The starting design is a nanobody set against a LexA repressor DNA-binding domain-containing protein from Chloroflexota, using all three CDRs and part of its framework.

Target: MTTSMPRRMQPITRKVYIFVRDYIHDNRRSPTLREIGNACYISHTSVIRHLDKLEGMGWLEREPNMPRSMRLGDLAPDAD

Starting nanobody: QVQLVESGGGLVQPGGSLRLSCAASGFTFTDYLMNWYRQVPGQGLEWVTSISRGGKTGYADSVKGRFTVSRDNPKSTVSLQMNSLKPEDTGVYYCMALHVRNIGIEHWGQGTQVTVSS

A model of the two together, with the target as the first chain:
């Protein structure tokens, strides 16, 4: 009955977000998909899936087919 | 002590409406992004909607146009108005508070059951 209670849901999605946020802060430009995959130890397909989730939740925004176009979205926890 | 308490769930026919409420205590409500998630039978936990400390909202595609989230910062409550309910909306709905400066800090309610069935 209580076993469905969530704990740190989607920890890898959170790691992807933190990397992108910190990368933008430190470098003043977005990372590439390759840089995300290397830093988070996940495949290219996995990076895309997690970025789609973050974009859908409003934590990130990006332009389709444009490298280095990611920015923090209006619902990013730290965007305030 | 931190507490999130959901209420307003129940049994409703398809096409009906419900309004969920989440009362928060024990933390500074305005430091948190407020979220609704749901656990649908046979599926994983699904993000439904969020509302920022400043009132900006986002919705999952499956609920856009049918659900409306709001927050009342003075009362430390968040509400979810659910209209045009479908059997696919059946599940346990959880309120979740996520700290805006430390995203490792999250608080979850116990959930409230919503059942959409004829």
């Amino acid at each position: 009955m209580t076993t469905s209670m969530p704990r740190r849901m989607q920890p890898i999605t959170r790691k992807v977000y933190i990397f992108v946020r910190d990368y933008i802060h430190d470098n003043r430009r977005s990372p590439t998909l390759r840089e995300i995959g290397n830093a988070c130890y996940i495949s290219h397909t996995s990076v895309i899936r997690h970025l789609d989730k973050l974009e859908g939740m409003g934590w990130l925004e990006r332009e389709p087919n444009m490298p280095r176009s990611m920015r923090l979205g209006d619902l990013a926890p730290d965007a305030d | 002590q931190v507490q999130l308490v959901e209420s307003g769930g129940g049994l409703v026919q398809p096409g009906g409406s419900l309004r969920l409420s989440c009362a928060a205590s024990g933390f500074t409500f305005t430091d948190y992004l407020m979220n609704w998630y749901r656990q649908v039978p046979g599926q994983g936990l699904e993000w439904v909607t969020s509302i920022s400390r400043g009132g900006k909202t986002g919705y999952a595609d499956s609920v856009k146009g049918r659900f409306t989230v709001s927050r009342d910062n003075p009362k430390s409550t968040v509400s979810l108005q659910m209209n045009s309910l479908k059997p696919e909306d059946t599940g346990v709905y959880y309120c979740m508070a996520l700290h805006v400066r430390n995203i490792g800090i999250e608080h979850w309610g116990q959930g409230t059951q919503v059942t959409v069935s004829s």

Numbering is sequential along each chain, with no antibody scheme applied. All structures and binding effects here are computed; none is measured.

In CDR3, I103 rests against the target's helical R14, Y17 and I18, E106 pairs with target R14, and L98 and V100 meet target P77. CDR1's L33 touches target W59, while CDR2's R53 and K56 form salt bridges with target D80 and D74. Framework residues cover target P6, G56 and M57. Each variant is compared with its parent, the best design so far, and edits always refer to the binder.

The first variant changes K to Q at position 56 and R to L at position 101, and ranks lower. K56 loses the charge that pairs with target D74, while R101 has no steady contact to lose. The variant cannot be placed reliably, and neither edit can be singled out.

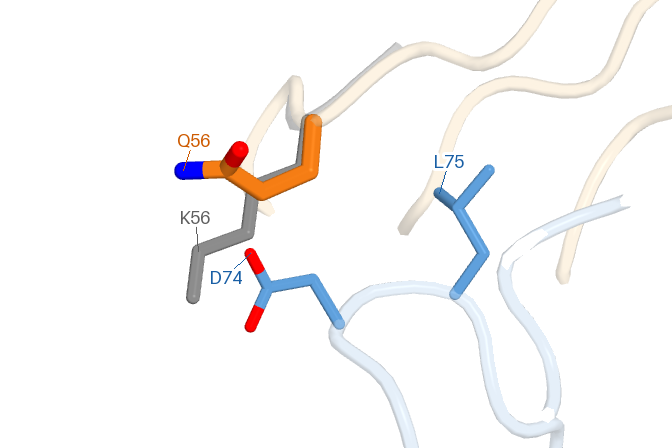
K to Q at position 56 near target D74 and L75, with the old side chain gray, the new one orange and target residues blue. Only one of the repeated predictions is pictured each time, with dashes for its possible hydrogen bonds; the description keeps to bonds found in a majority of the models.

With L to F at position 33, computed binding goes down sharply. The parent's leucine leans on target W59, and the variant finds no dependable pose. A rigid aromatic ring may not fit this space.

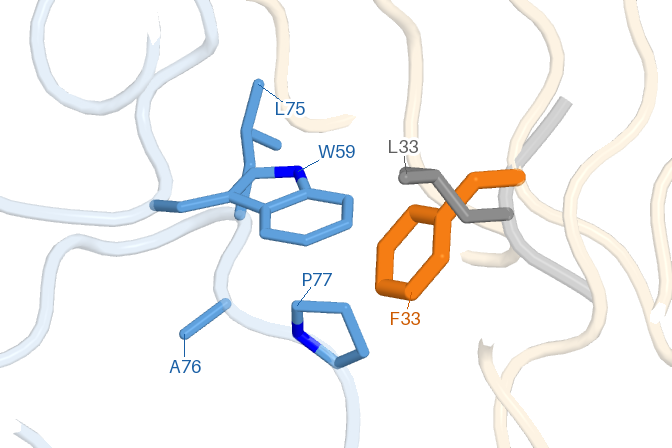
L to F at position 33, with target W59, L75, A76 and P77.

Changing V to L at position 100 makes predicted binding weaker. Valine touches target P77 and shares a backbone hydrogen bond with target D78. With leucine the placement is uncertain, hinting that shape matters here as well as hydrophobicity.

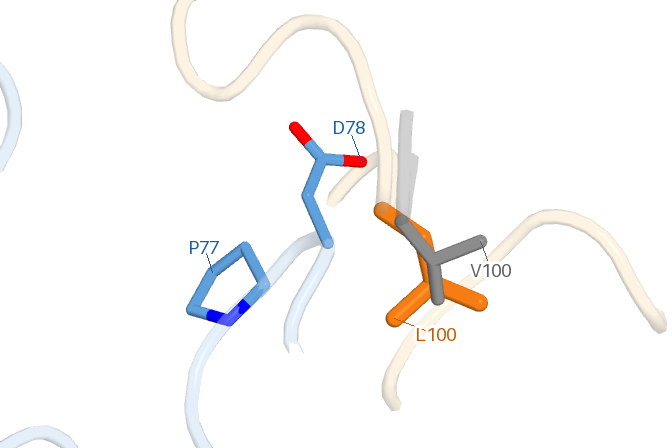
V to L at position 100, with target P77 and D78.

Next come S to T at position 50 and R to W at position 53, which together score far below the parent. S50 only grazes target L75, but R53 pairs with target D80, and tryptophan offers that acid no opposite charge. No reliable pose emerges.

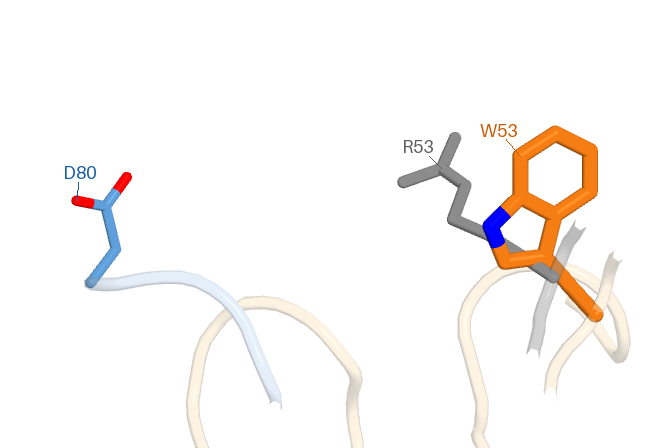
R to W at position 53, with target D80.

A variant with K to Y at position 56 and V to K at position 100 is predicted to bind more weakly. Y56 still touches target D74, without the salt bridge. K100 keeps the backbone bond to target D78 but leaves target P77. The binder's R53 gains a backbone bond to target D80, which apparently does not compensate.

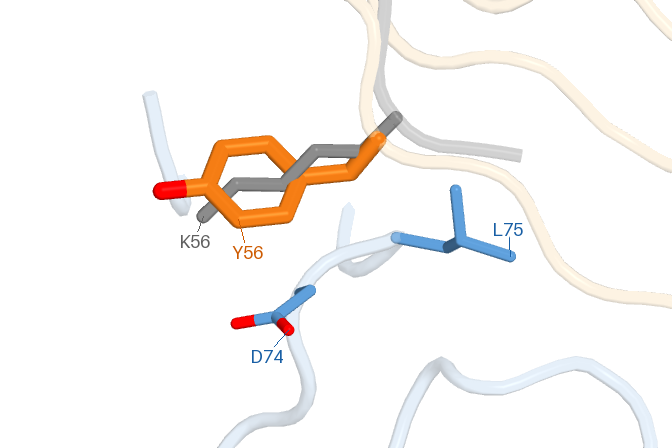
K to Y at position 56, with target D74 and L75.

Pairing Y to W at position 59 with L to H at position 98 ranks lower. Binder position 59 makes no steady contact either way. H98 keeps leucine's contact with target W59 but loses target P77, so a polar ring may suit this nonpolar patch less well, though the edit is not isolated.

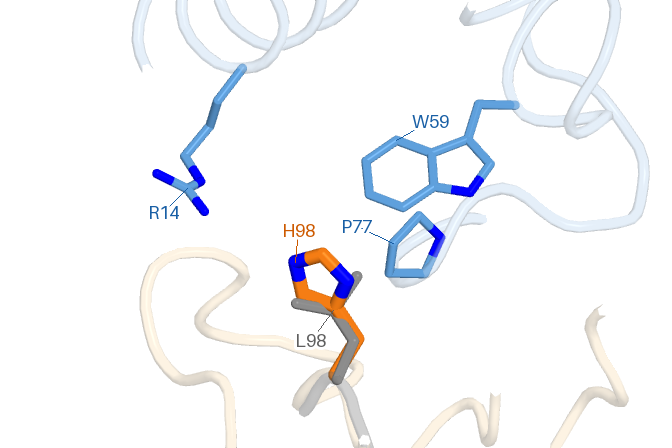
L to H at position 98, with target R14, W59 and P77.

For R to Y at position 53, predicted binding is much weaker, and the pose is unresolved. This edit stands alone and echoes the tryptophan variant: a flexible, positive side chain seems to suit target D80 better than an aromatic one.

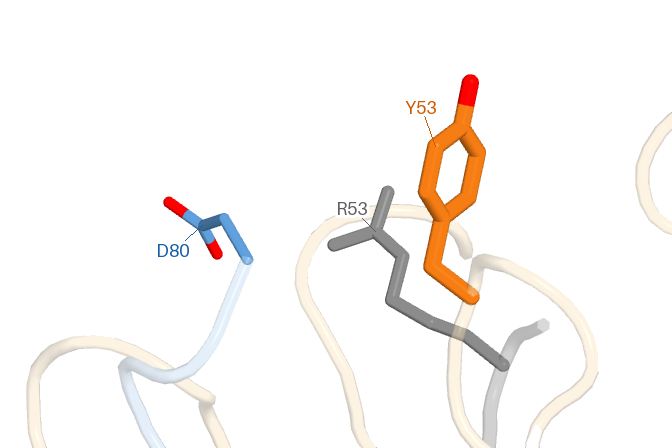
R to Y at position 53, with target D80.

When S to N at position 52 joins G to D at position 58, computed binding goes down steeply. Both original residues are small and just brush target L75. Larger ones may crowd it, but there is no trustworthy pose to confirm this.

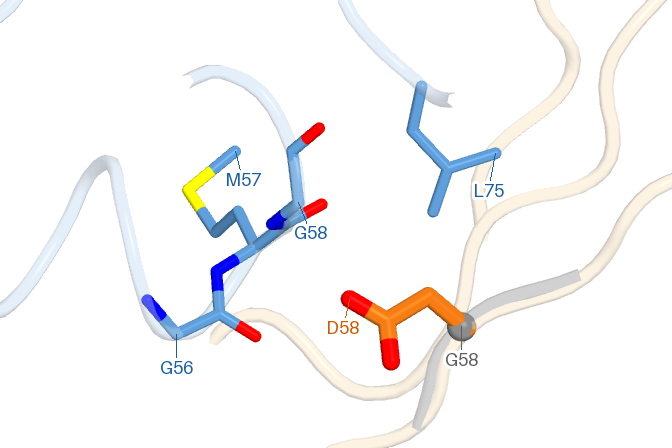
G to D at position 58, laid onto the parent's pose, with target G56, M57, G58 and L75.

The combination of M to F at position 34 and G to D at position 104 ranks far lower. M34 has no steady contact, and G104 skims target R14. An aspartate might seem a natural partner for that arginine, yet no convincing pose forms, and either edit could be responsible.

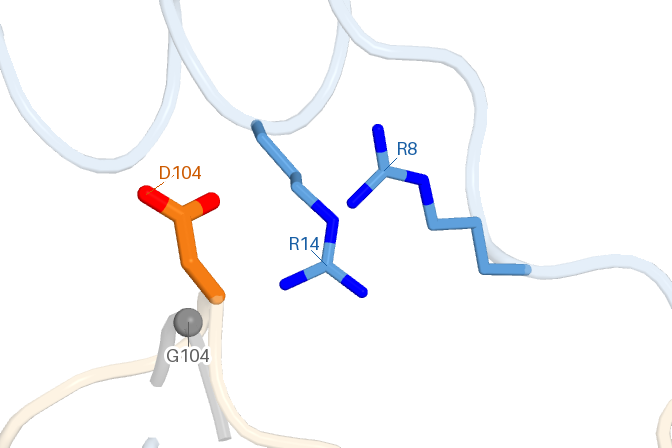
G to D at position 104, with target R8 and R14.

On its own, G to L at position 58 scores far below the parent, again without a settled pose. Glycine hardly meets target L75, so its value probably lies in taking up little room or allowing a particular backbone shape.

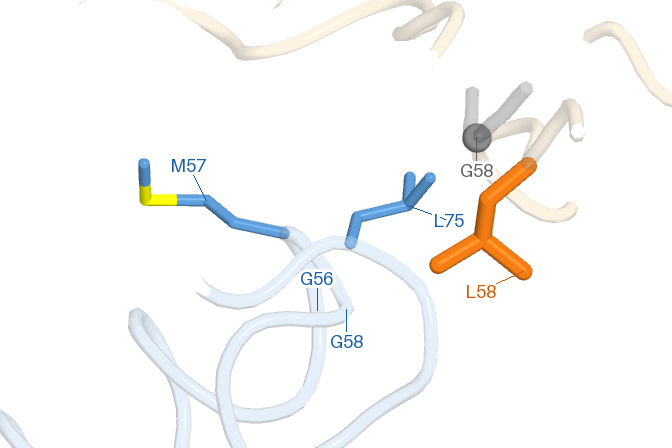
G to L at position 58, with target G56, M57, G58 and L75.

With V to P at position 100, the nanobody is predicted to bind more weakly. Proline only brushes target P77 and D78. Valine's close contact is gone, as is the backbone bond, for which proline has no amide hydrogen to donate.

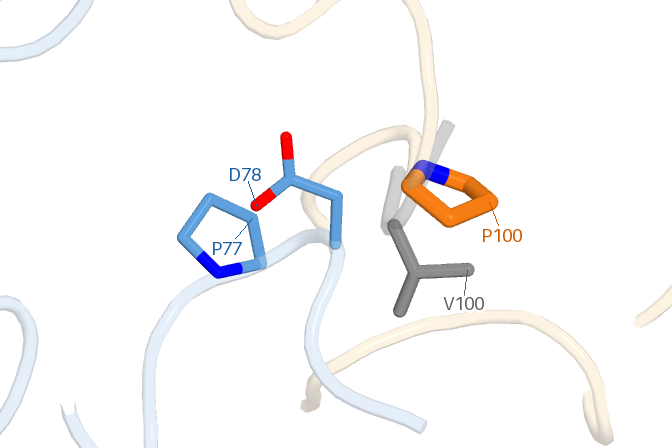
V to P at position 100, with target P77 and D78.

For G to S at position 54, computed binding goes up. Glycine makes no steady contact, whereas the serine hydrogen-bonds to target D80; a small hydroxyl is a good partner for a carboxylate. The binder's W108 also reaches target R8, while K56 gives up its salt bridge with target D74. This variant becomes the parent.

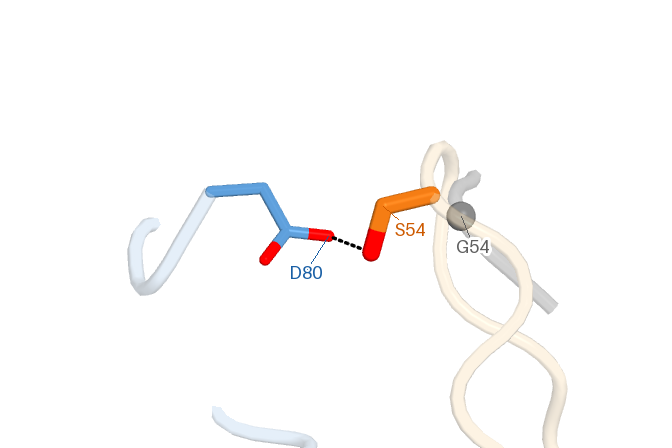
G to S at position 54, with target D80.

Combining I to W at position 103 with E to Q at position 106 makes predicted binding much weaker. W103 keeps isoleucine's neighbours and adds target W59 and D78, but loses the backbone bond to target R14. Q106 forfeits the salt bridge to that arginine, and the binder's L33 leaves target W59. Touching more residues need not help.

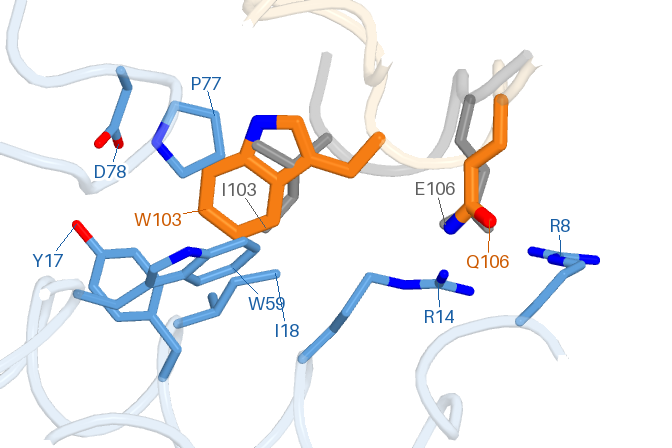
I to W at position 103 and E to Q at position 106, with target R8, R14, Y17, I18, W59, P77 and D78.

Changing L to M at position 33 ranks higher. Leucine in this parent touches target W59 and P77, and methionine keeps only P77. The binder's R53 gains a backbone bond to target D80, while L45 and K56 leave target P6 and D74. These contacts do not clearly explain the gain, though a flexible chain may settle where phenylalanine cannot. M33 is carried forward.

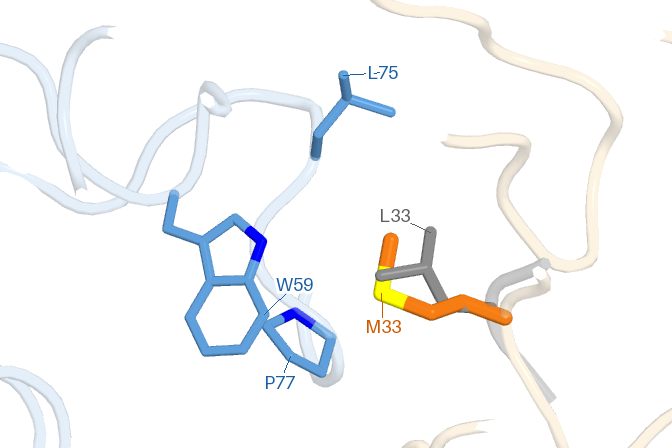
L to M at position 33, with target W59, L75 and P77.

With I to Q at position 103 and G to W at position 104, the design is predicted to bind more tightly. Q103 gives up isoleucine's contacts with target R14, Y17, I18 and P77. W104, replacing a glycine that hardly reaches the target, lies against target M9, R14, I18 and W59. Its broad ring plausibly suits this largely nonpolar surface, but the edits are only tested together. Both enter the parent.

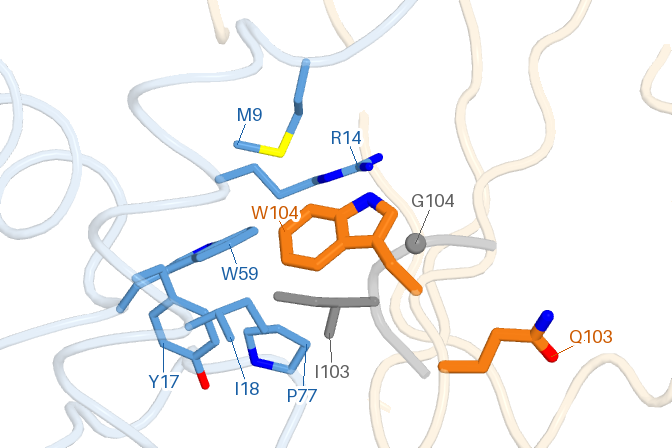
G to W at position 104 and I to Q at position 103, with target M9, R14, Y17, I18, W59 and P77.

A variant carrying G to N at position 58 and V to A at position 100 scores far below this parent. N58 bonds to the backbone of target G56 and M57 and touches target L75. A100 trades valine's packing against target P77 and D78 for a backbone bond to D78. The pose shifts and the binder's W104 leaves target M9 and W59, which may outweigh the new bonds.

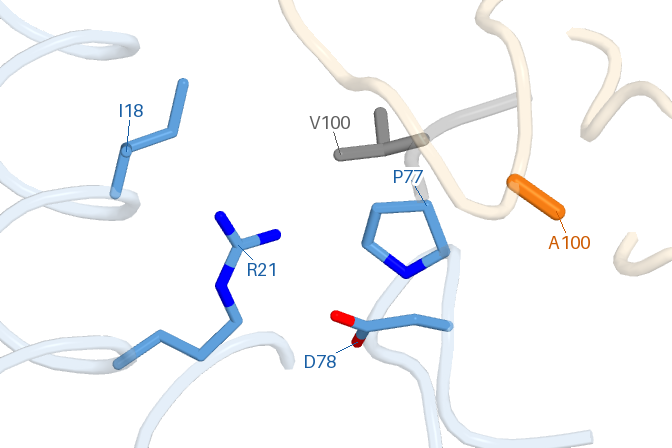
V to A at position 100, with target I18, R21, P77 and D78.

After M to L at position 96, computed binding goes down markedly. Methionine only skims target M9, and leucine makes no steady contact. The binder moves: Q103 gains bonds to target R14 and R21, but W104 loses target M9 and R53 loses its bond to target D80's backbone. M96 may help position CDR3.

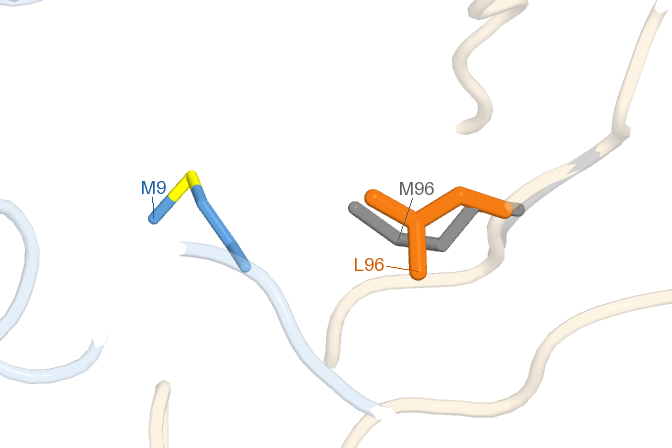
M to L at position 96, with target M9.

With T to N at position 57, predicted binding is essentially unchanged. Both small polar residues merely graze target L75, and the parent stays.

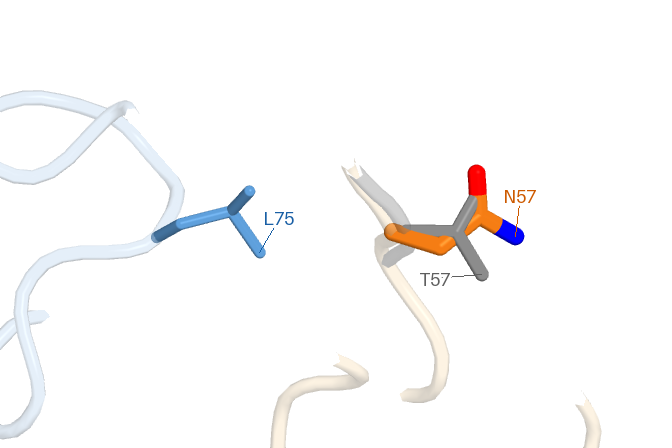
T to N at position 57, with target L75.

The best design overall carries M33, S54, Q103 and W104. It ranks far higher than the start, and its interface is predicted with confidence.

Final nanobody: QVQLVESGGGLVQPGGSLRLSCAASGFTFTDYMMNWYRQVPGQGLEWVTSISRSGKTGYADSVKGRFTVSRDNPKSTVSLQMNSLKPEDTGVYYCMALHVRNQWIEHWGQGTQVTVSS

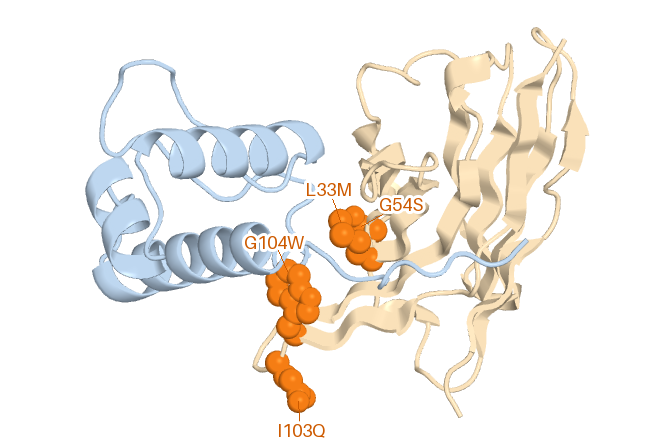
The final complex, with the target pale blue, the binder pale orange and side chains that differ from the start as orange spheres.

For this target, the predictions favor hydrogen-bonding partners around its D80, supplied by the binder's S52, R53 and S54. They favor aliphatic side chains against target P77, namely M33, L98 and V100, and tryptophan at 104, accompanied by Q103, over target M9, R14, I18 and W59. The binder's E106 and framework residues L45, Y94, W108 and G109 hold the target's R7 to M9 stretch, while W47 covers target G56 and M57.

On the binder, the predictions argue for keeping G58 and M96, and against phenylalanine at 33, aromatics at 53, leucine or proline at 100, and W103 combined with Q106. They favor new contacts that leave the rest of the interface in place.